# Mutating a minibinder against 2-phosphosulfolactate phosphatase

The target is 2-phosphosulfolactate phosphatase from Micrococcales, or possibly one domain of it.

Target sequence: MEQTRYQVRFDWATTGAHAIGADADVIVWVDAITEPGSDVDLNSLPQGPVVVFTDLTSAHAVAQWVIDLQVKLAKRILIAVVAAGSSRDGQLRVTTEDLLAAGAVIDQLAALGLDATSPEAAAAEAAYRGLSRATSHLLTAVTTTATTEPQPEQLKVNTALTAADVRVIRA

Starting binder, 64 residues: RFRSARVRERYRHLAKLPYAPERFREAFRRAVEVGDVNDISDADVEILREFERRFGIRGPLERQ

In silico complex, binder last:
Amino acid sequence: MEQTRYQVRFDWATTGAHAIGADADVIVWVDAITEPGSDVDLNSLPQGPVVVFTDLTSAHAVAQWVIDLQVKLAKRILIAVVAAGSSRDGQLRVTTEDLLAAGAVIDQLAALGLDATSPEAAAAEAAYRGLSRATSHLLTAVTTTATTEPQPEQLKVNTALTAADVRVIRA
Amino acid sequence: RFRSARVRERYRHLAKLPYAPERFREAFRRAVEVGDVNDISDADVEILREFERRFGIRGPLERQ
């Protein structure tokens, strides 16, 4: 178990989910650019936590959902932010888009008062904050092999989304 | 990094949570109406700080 003394934790892939998430109350599964048929296998994650999905646009809504959970449970909850990354020959490839989407969630959590972040989570937050003005541009560059350009609103946090819009994968 | 707009949005959201006790929701609502963290009454600051301690949410209140 890693990062156990921190409320907000960050790691990559299903291996990371087991390293930081086995004792967590919630896993935030981050996948900024989801391909059809690439949904996470819930059997590959630790069994205890509630699992919610986020992309970059949902980061604000997910942070609200998490603070709602903490208020509902009336306790300090443990939050494992896990970026999906991609796979090459069975090996994890960390992705800039998932790093920035994870950083956005962590930034939104800190803004809402859930800011006991691990060094790993703080680094992701710093990456998002340092690149936030360029996030749309950077994500467009990463996805330039796509046949369809993403819409500008898909490349930024959408503050009109609320906790009710959050995709809960496992309750 | 704290921003007053982010605190106002948090308070607006928490004011609507049905499972938060009414005294806290009323204080959040009044804080949103005031519009500036520095202008929240001393009585409401104490209520908001009690919420933060009870629910483990780090508050950005800076009444100095």

The site comprises a helical stretch bearing target residues Q64, I67, D68, Q70, V71 and K72, another bearing D107, A111 and L112, and the loops following them, with A74, R76, G113 and D115. All structures and binding outcomes here are computed, not measured. Each variant makes one mutation in the running best, initially the starting binder.

## R to M at position 58

The binder's loop residue R58 forms a salt bridge with target D115 and a backbone-to-backbone hydrogen bond with G113. With methionine, predicted affinity is lower, and the model cannot place the binder reliably. Losing a polar tip beside the aspartate may be responsible.

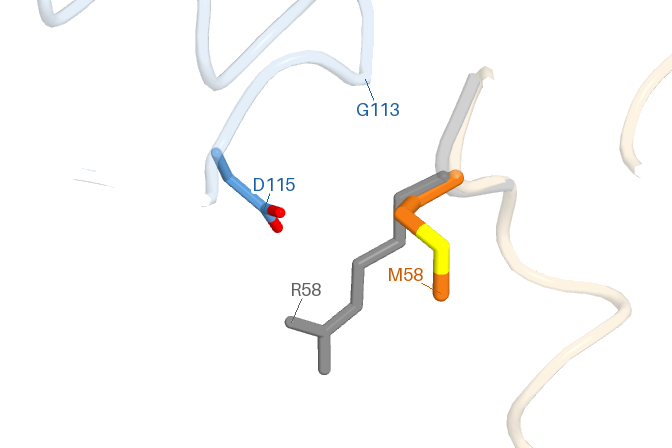
R to M at position 58 near G113 and D115, with the old side chain gray, the new one orange and target residues blue. In every panel, a dashed line is a polar contact in that particular model; the text goes by what most predictions agree on, which may be fewer bonds.

## H to Y at position 13

H13, in the binder's first helix, rests against target Q64 and hydrogen-bonds to D68. Tyrosine leaves predicted affinity about the same. It keeps both interactions and adds packing on I67 and D68, while binder R58 packs less against D115. Either polar ring seems to serve, and histidine stays.

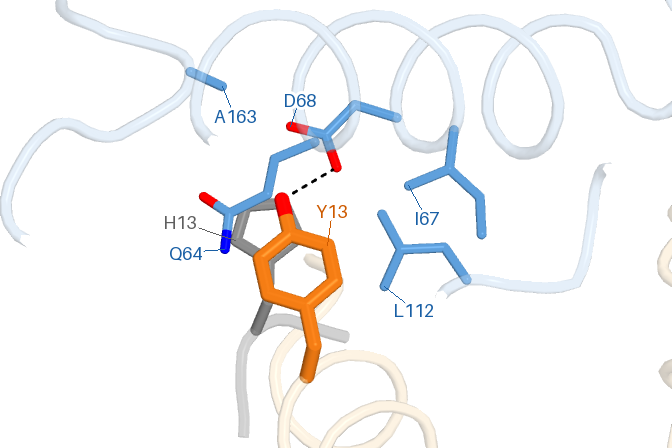
H to Y at position 13, with target Q64, I67 and D68.

## R to V at position 10

R10, also in the first helix, hydrogen-bonds to the backbone of target A111 and lies against L112. The valine variant is far less likely to bind, by the model, and has no dependable pose. Valine probably lacks the reach needed here, and its side chain cannot donate a hydrogen bond.

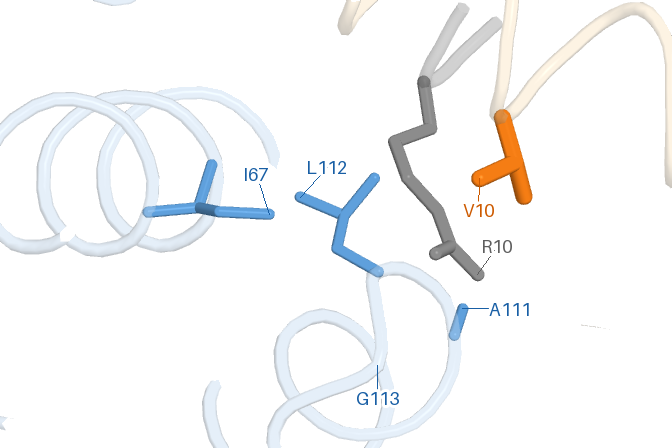
R to V at position 10, with target A111, L112 and G113.

## R to T at position 6

One helical turn earlier, binder R6 pairs with target D107 in a salt bridge and touches A111. Threonine is computed to be unfavorable, leaving the binder's placement uncertain. A short, neutral side chain presumably cannot replace arginine's link to the aspartate.

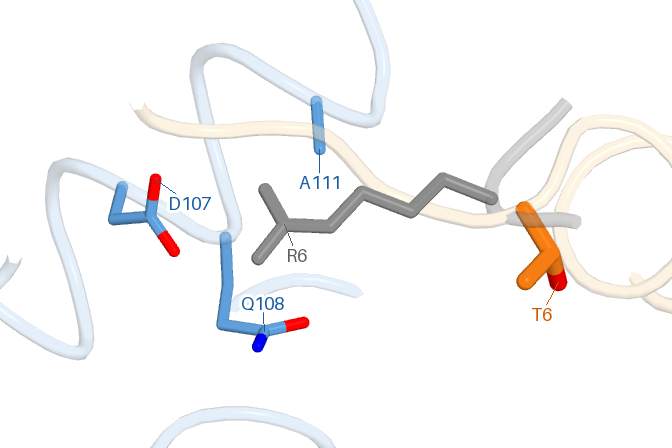
R to T at position 6, overlaid on the earlier design's pose, with target D107, Q108 and A111.

## L to N at position 17

The binder's loop residue L17 sits against target D68 and V71. With asparagine, predicted affinity is much higher. N17 hydrogen-bonds to D68 while still touching V71, and binder Y19 now packs on D68 too. An amide likely suits the carboxylate better than leucine, which offers it no polar partner. This variant becomes the running best.

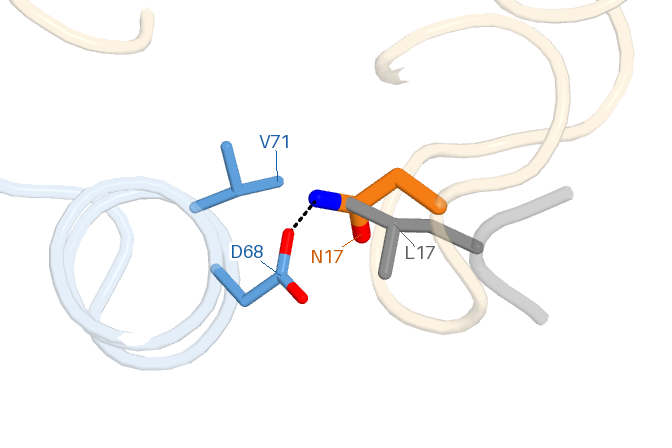
L to N at position 17, with target D68 and V71.

## G to S at position 56

G56, in the loop after the binder's third helix, hydrogen-bonds through its backbone to target Q70. The serine variant is predicted to bind better. It retains that bond and adds contact with R76, so a small side chain may fill space that glycine leaves empty. The running best now carries both N17 and S56.

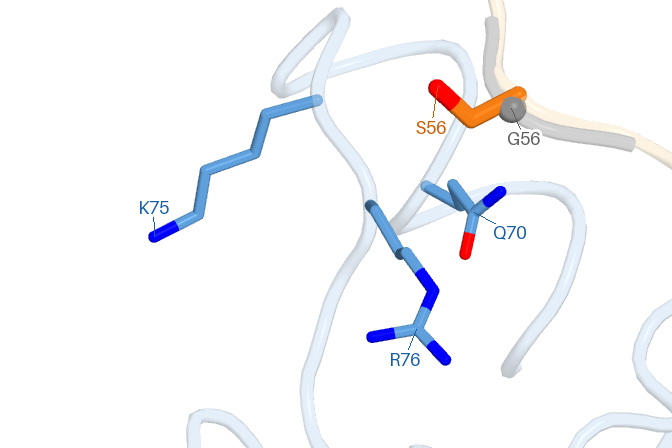
G to S at position 56, with target Q70, K75 and R76.

## F to T at position 55

F55, in the binder's third helix, covers target V71 and A74 and makes a backbone hydrogen bond to Q70. Threonine is computed to be strongly unfavorable. The bond survives, but the packing on V71 and A74 disappears. Elsewhere, binder R6 and I57 gain contacts while R10 and R58 lose some. Removing the broad ring from this nonpolar patch is the likely cause.

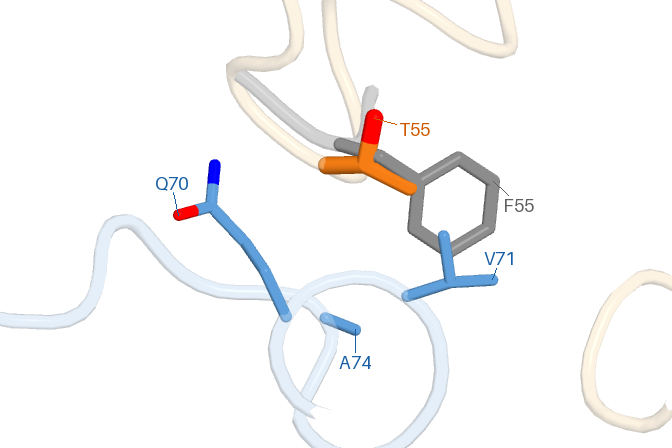
F to T at position 55, with target Q70, V71 and A74.

## F to W at position 51

A turn earlier, binder F51 also leans on target V71. Predicted affinity is far lower with tryptophan. W51 still touches V71, but binder R10 loses a hydrogen bond it makes to the L112 backbone in the running best. The larger ring may shift the binder, though the contacts do little to explain so large a drop.

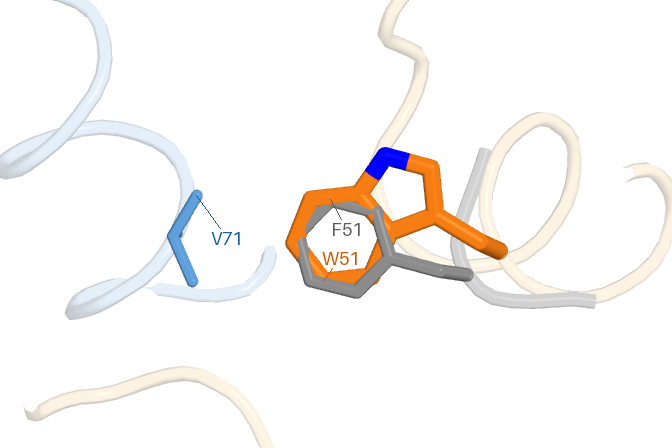
F to W at position 51, with target V71.

## F to L at position 55

Leucine replaces the binder ring that lies over target V71 and A74. The variant is predicted to bind much worse. L55 keeps both contacts and the backbone bond to Q70, and only binder Y19's packing on D68 is lost. Touching the same residues is apparently not enough, and a flat aromatic face may fit them better.

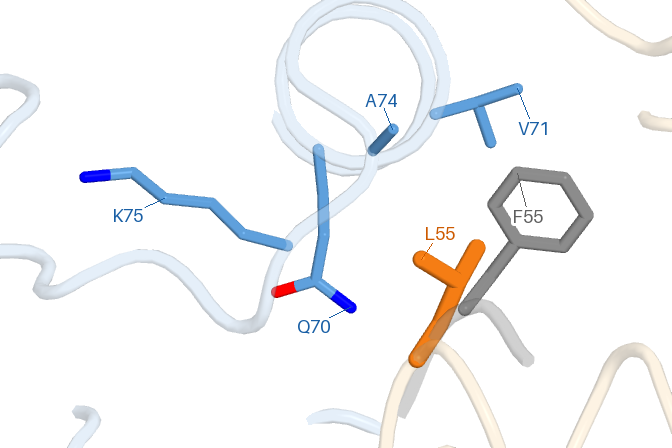
F to L at position 55, with target Q70, V71 and A74.

## R to K at position 54

R54, in the binder's third helix, only grazes target A74. Predicted affinity is essentially unchanged with lysine. K54 is just as peripheral and keeps the positive charge, which probably explains the tolerance. Arginine is retained.

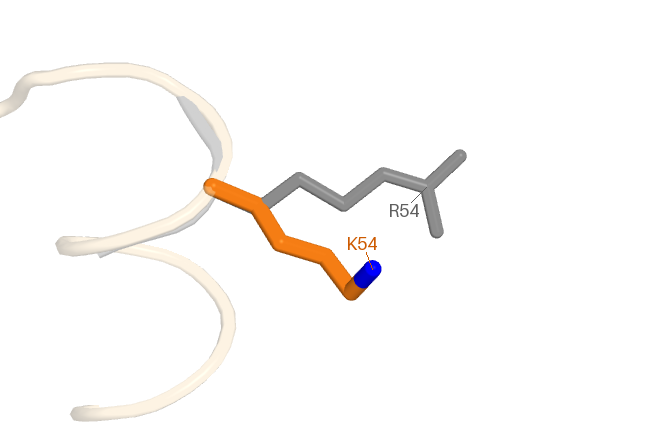
R to K at position 54, with no target residue close enough to be drawn.

## I to N at position 57

The binder's loop residue I57 nestles against target I67 and G113. With asparagine, the design is much less likely to bind, by the model. N57 touches I67 but not G113. Binder R58 loses its backbone bond and packing with G113, and R10 its bond to L112, although E9 gains contact with target H60. Isoleucine's nonpolar bulk may be what seats this loop.

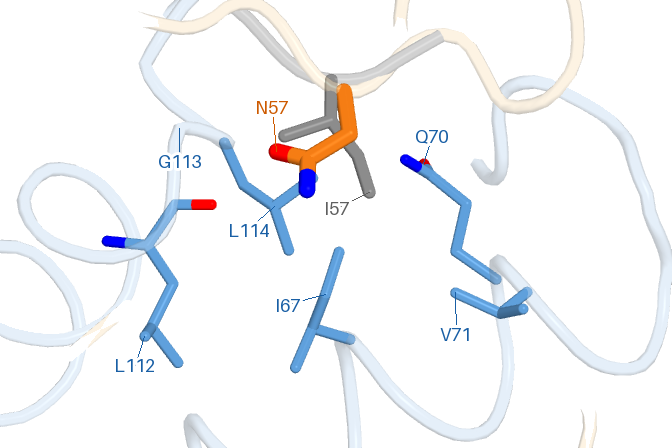
I to N at position 57, with target I67, L112 and G113.

## R to I at position 58

In the running best, binder R58 packs on target G113 and D115, alongside its backbone bond and salt bridge. Isoleucine is predicted to bind worse. It holds on to G113 but loses all contact with D115, and R10's bond to L112 goes too. As with methionine, a nonpolar side chain seems a poor neighbor for the aspartate.

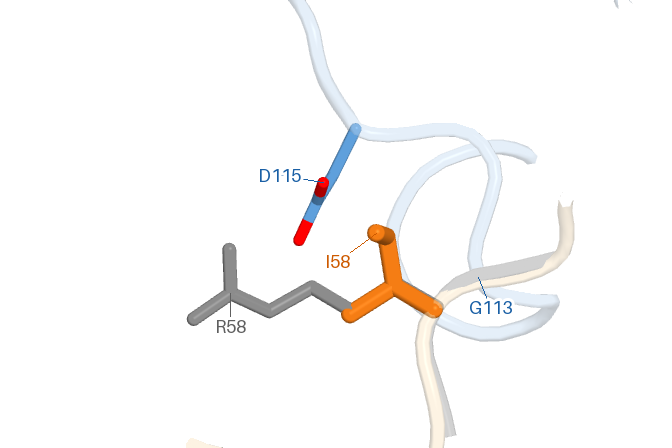
R to I at position 58, with target G113 and D115.

## I to Q at position 57

Glutamine takes the place of the binder isoleucine that contacts target I67 and G113. Predicted affinity is far lower. As with asparagine, positions 57 and 58 both let go of G113 and R10 loses its bond to L112, while binder L14 newly touches I67. Amides of both lengths fare alike, suggesting that this spot needs a hydrophobic side chain.

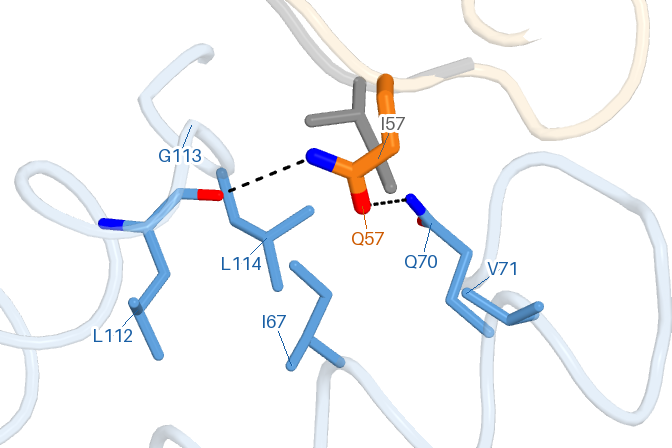
I to Q at position 57, with target I67, L112 and G113.

## F to Y at position 55

This mutation adds a hydroxyl to the binder ring resting on target V71 and A74. The variant is predicted to bind about equally well. Y55 preserves that packing and the backbone bond to Q70, supporting the inference that the aromatic ring is what counts. Phenylalanine stays.

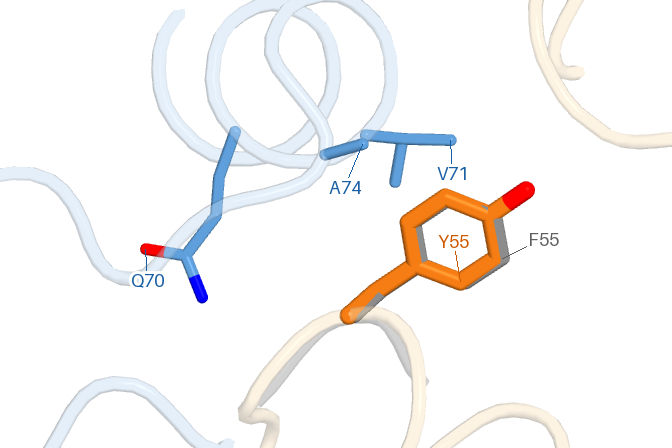
F to Y at position 55, with target Q70, V71 and A74.

## R to Q at position 58

Glutamine replaces the binder arginine that engages target G113 and forms a salt bridge with D115. Predicted affinity barely changes. Q58 has no salt bridge, yet keeps the backbone bond to G113 and packs on both residues. Given the methionine and isoleucine results, a long polar side chain appears to matter more than charge. The running best keeps arginine.

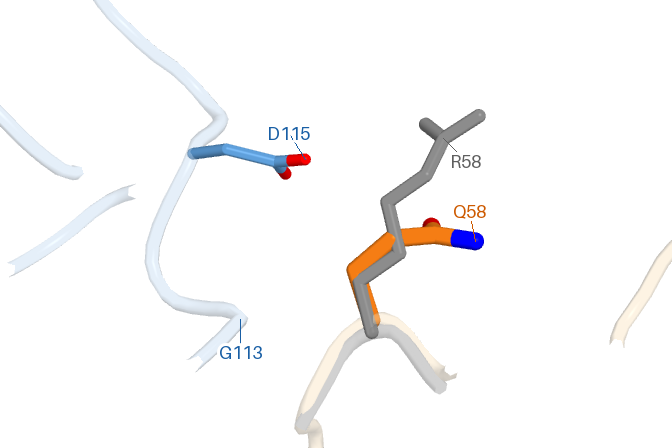
R to Q at position 58, with target G113 and D115.

## F to V at position 55

Valine stands in for binder F55, which spans target V71 and A74. The mutation is computed to be highly unfavorable. V55 keeps V71 and the bond to Q70 but no longer reaches A74, and binder R58 loses its packing on G113 and D115. Like threonine and leucine, valine seems unable to replace the ring's broad surface.

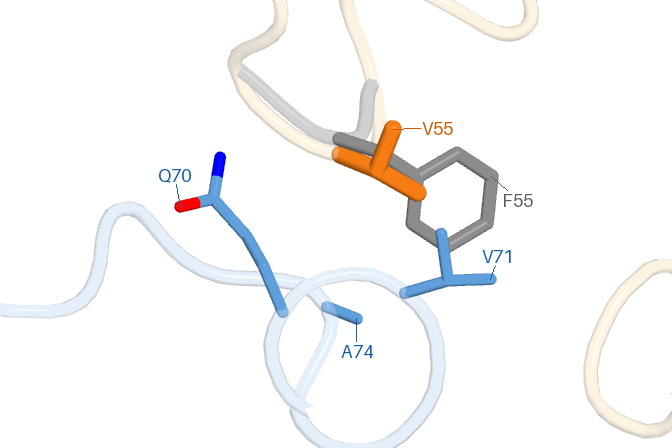
F to V at position 55, with target Q70, V71 and A74.

## The resulting design

The best design overall carries L to N at position 17 and G to S at position 56. Its predicted affinity is far higher than the starting binder's, and its interface is modelled with confidence.

Final sequence: RFRSARVRERYRHLAKNPYAPERFREAFRRAVEVGDVNDISDADVEILREFERRFSIRGPLERQ

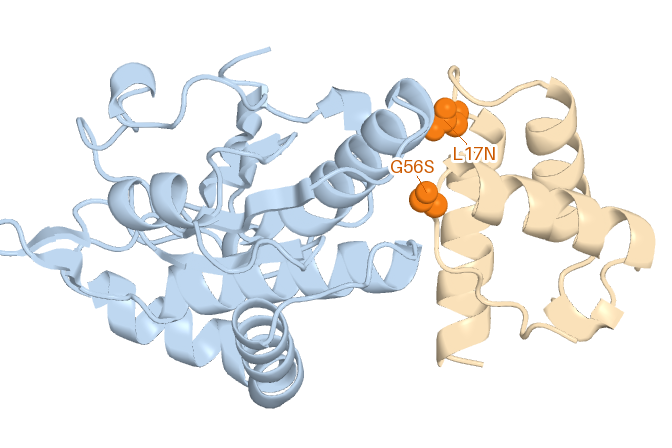
The final complex, with the target pale blue, the binder pale orange and the side chains that differ from the start as orange spheres.

## What this target wants from a binder

The predictions favor polar partners for the target's aspartates. At binder position 6, arginine pairs with D107. Near D68, they favor asparagine over leucine at 17, and accept histidine or tyrosine at 13. Beside D115, arginine or glutamine suits position 58. Arginine at 10 reaches the backbone of target A111 and L112, and serine at 56 adds contact with R76 while keeping the backbone bond to Q70.

On the target's nonpolar surface, the predictions favor phenylalanine at binder position 51 against V71, phenylalanine or tyrosine at 55 over V71 and A74, and isoleucine at 57 between I67 and G113. Peripheral position 54 takes arginine or lysine.

The choices to avoid, by the model, are short replacements for the arginines at 6 and 10, tryptophan at 51, nonaromatic residues at 55, amides at 57 and nonpolar side chains at 58.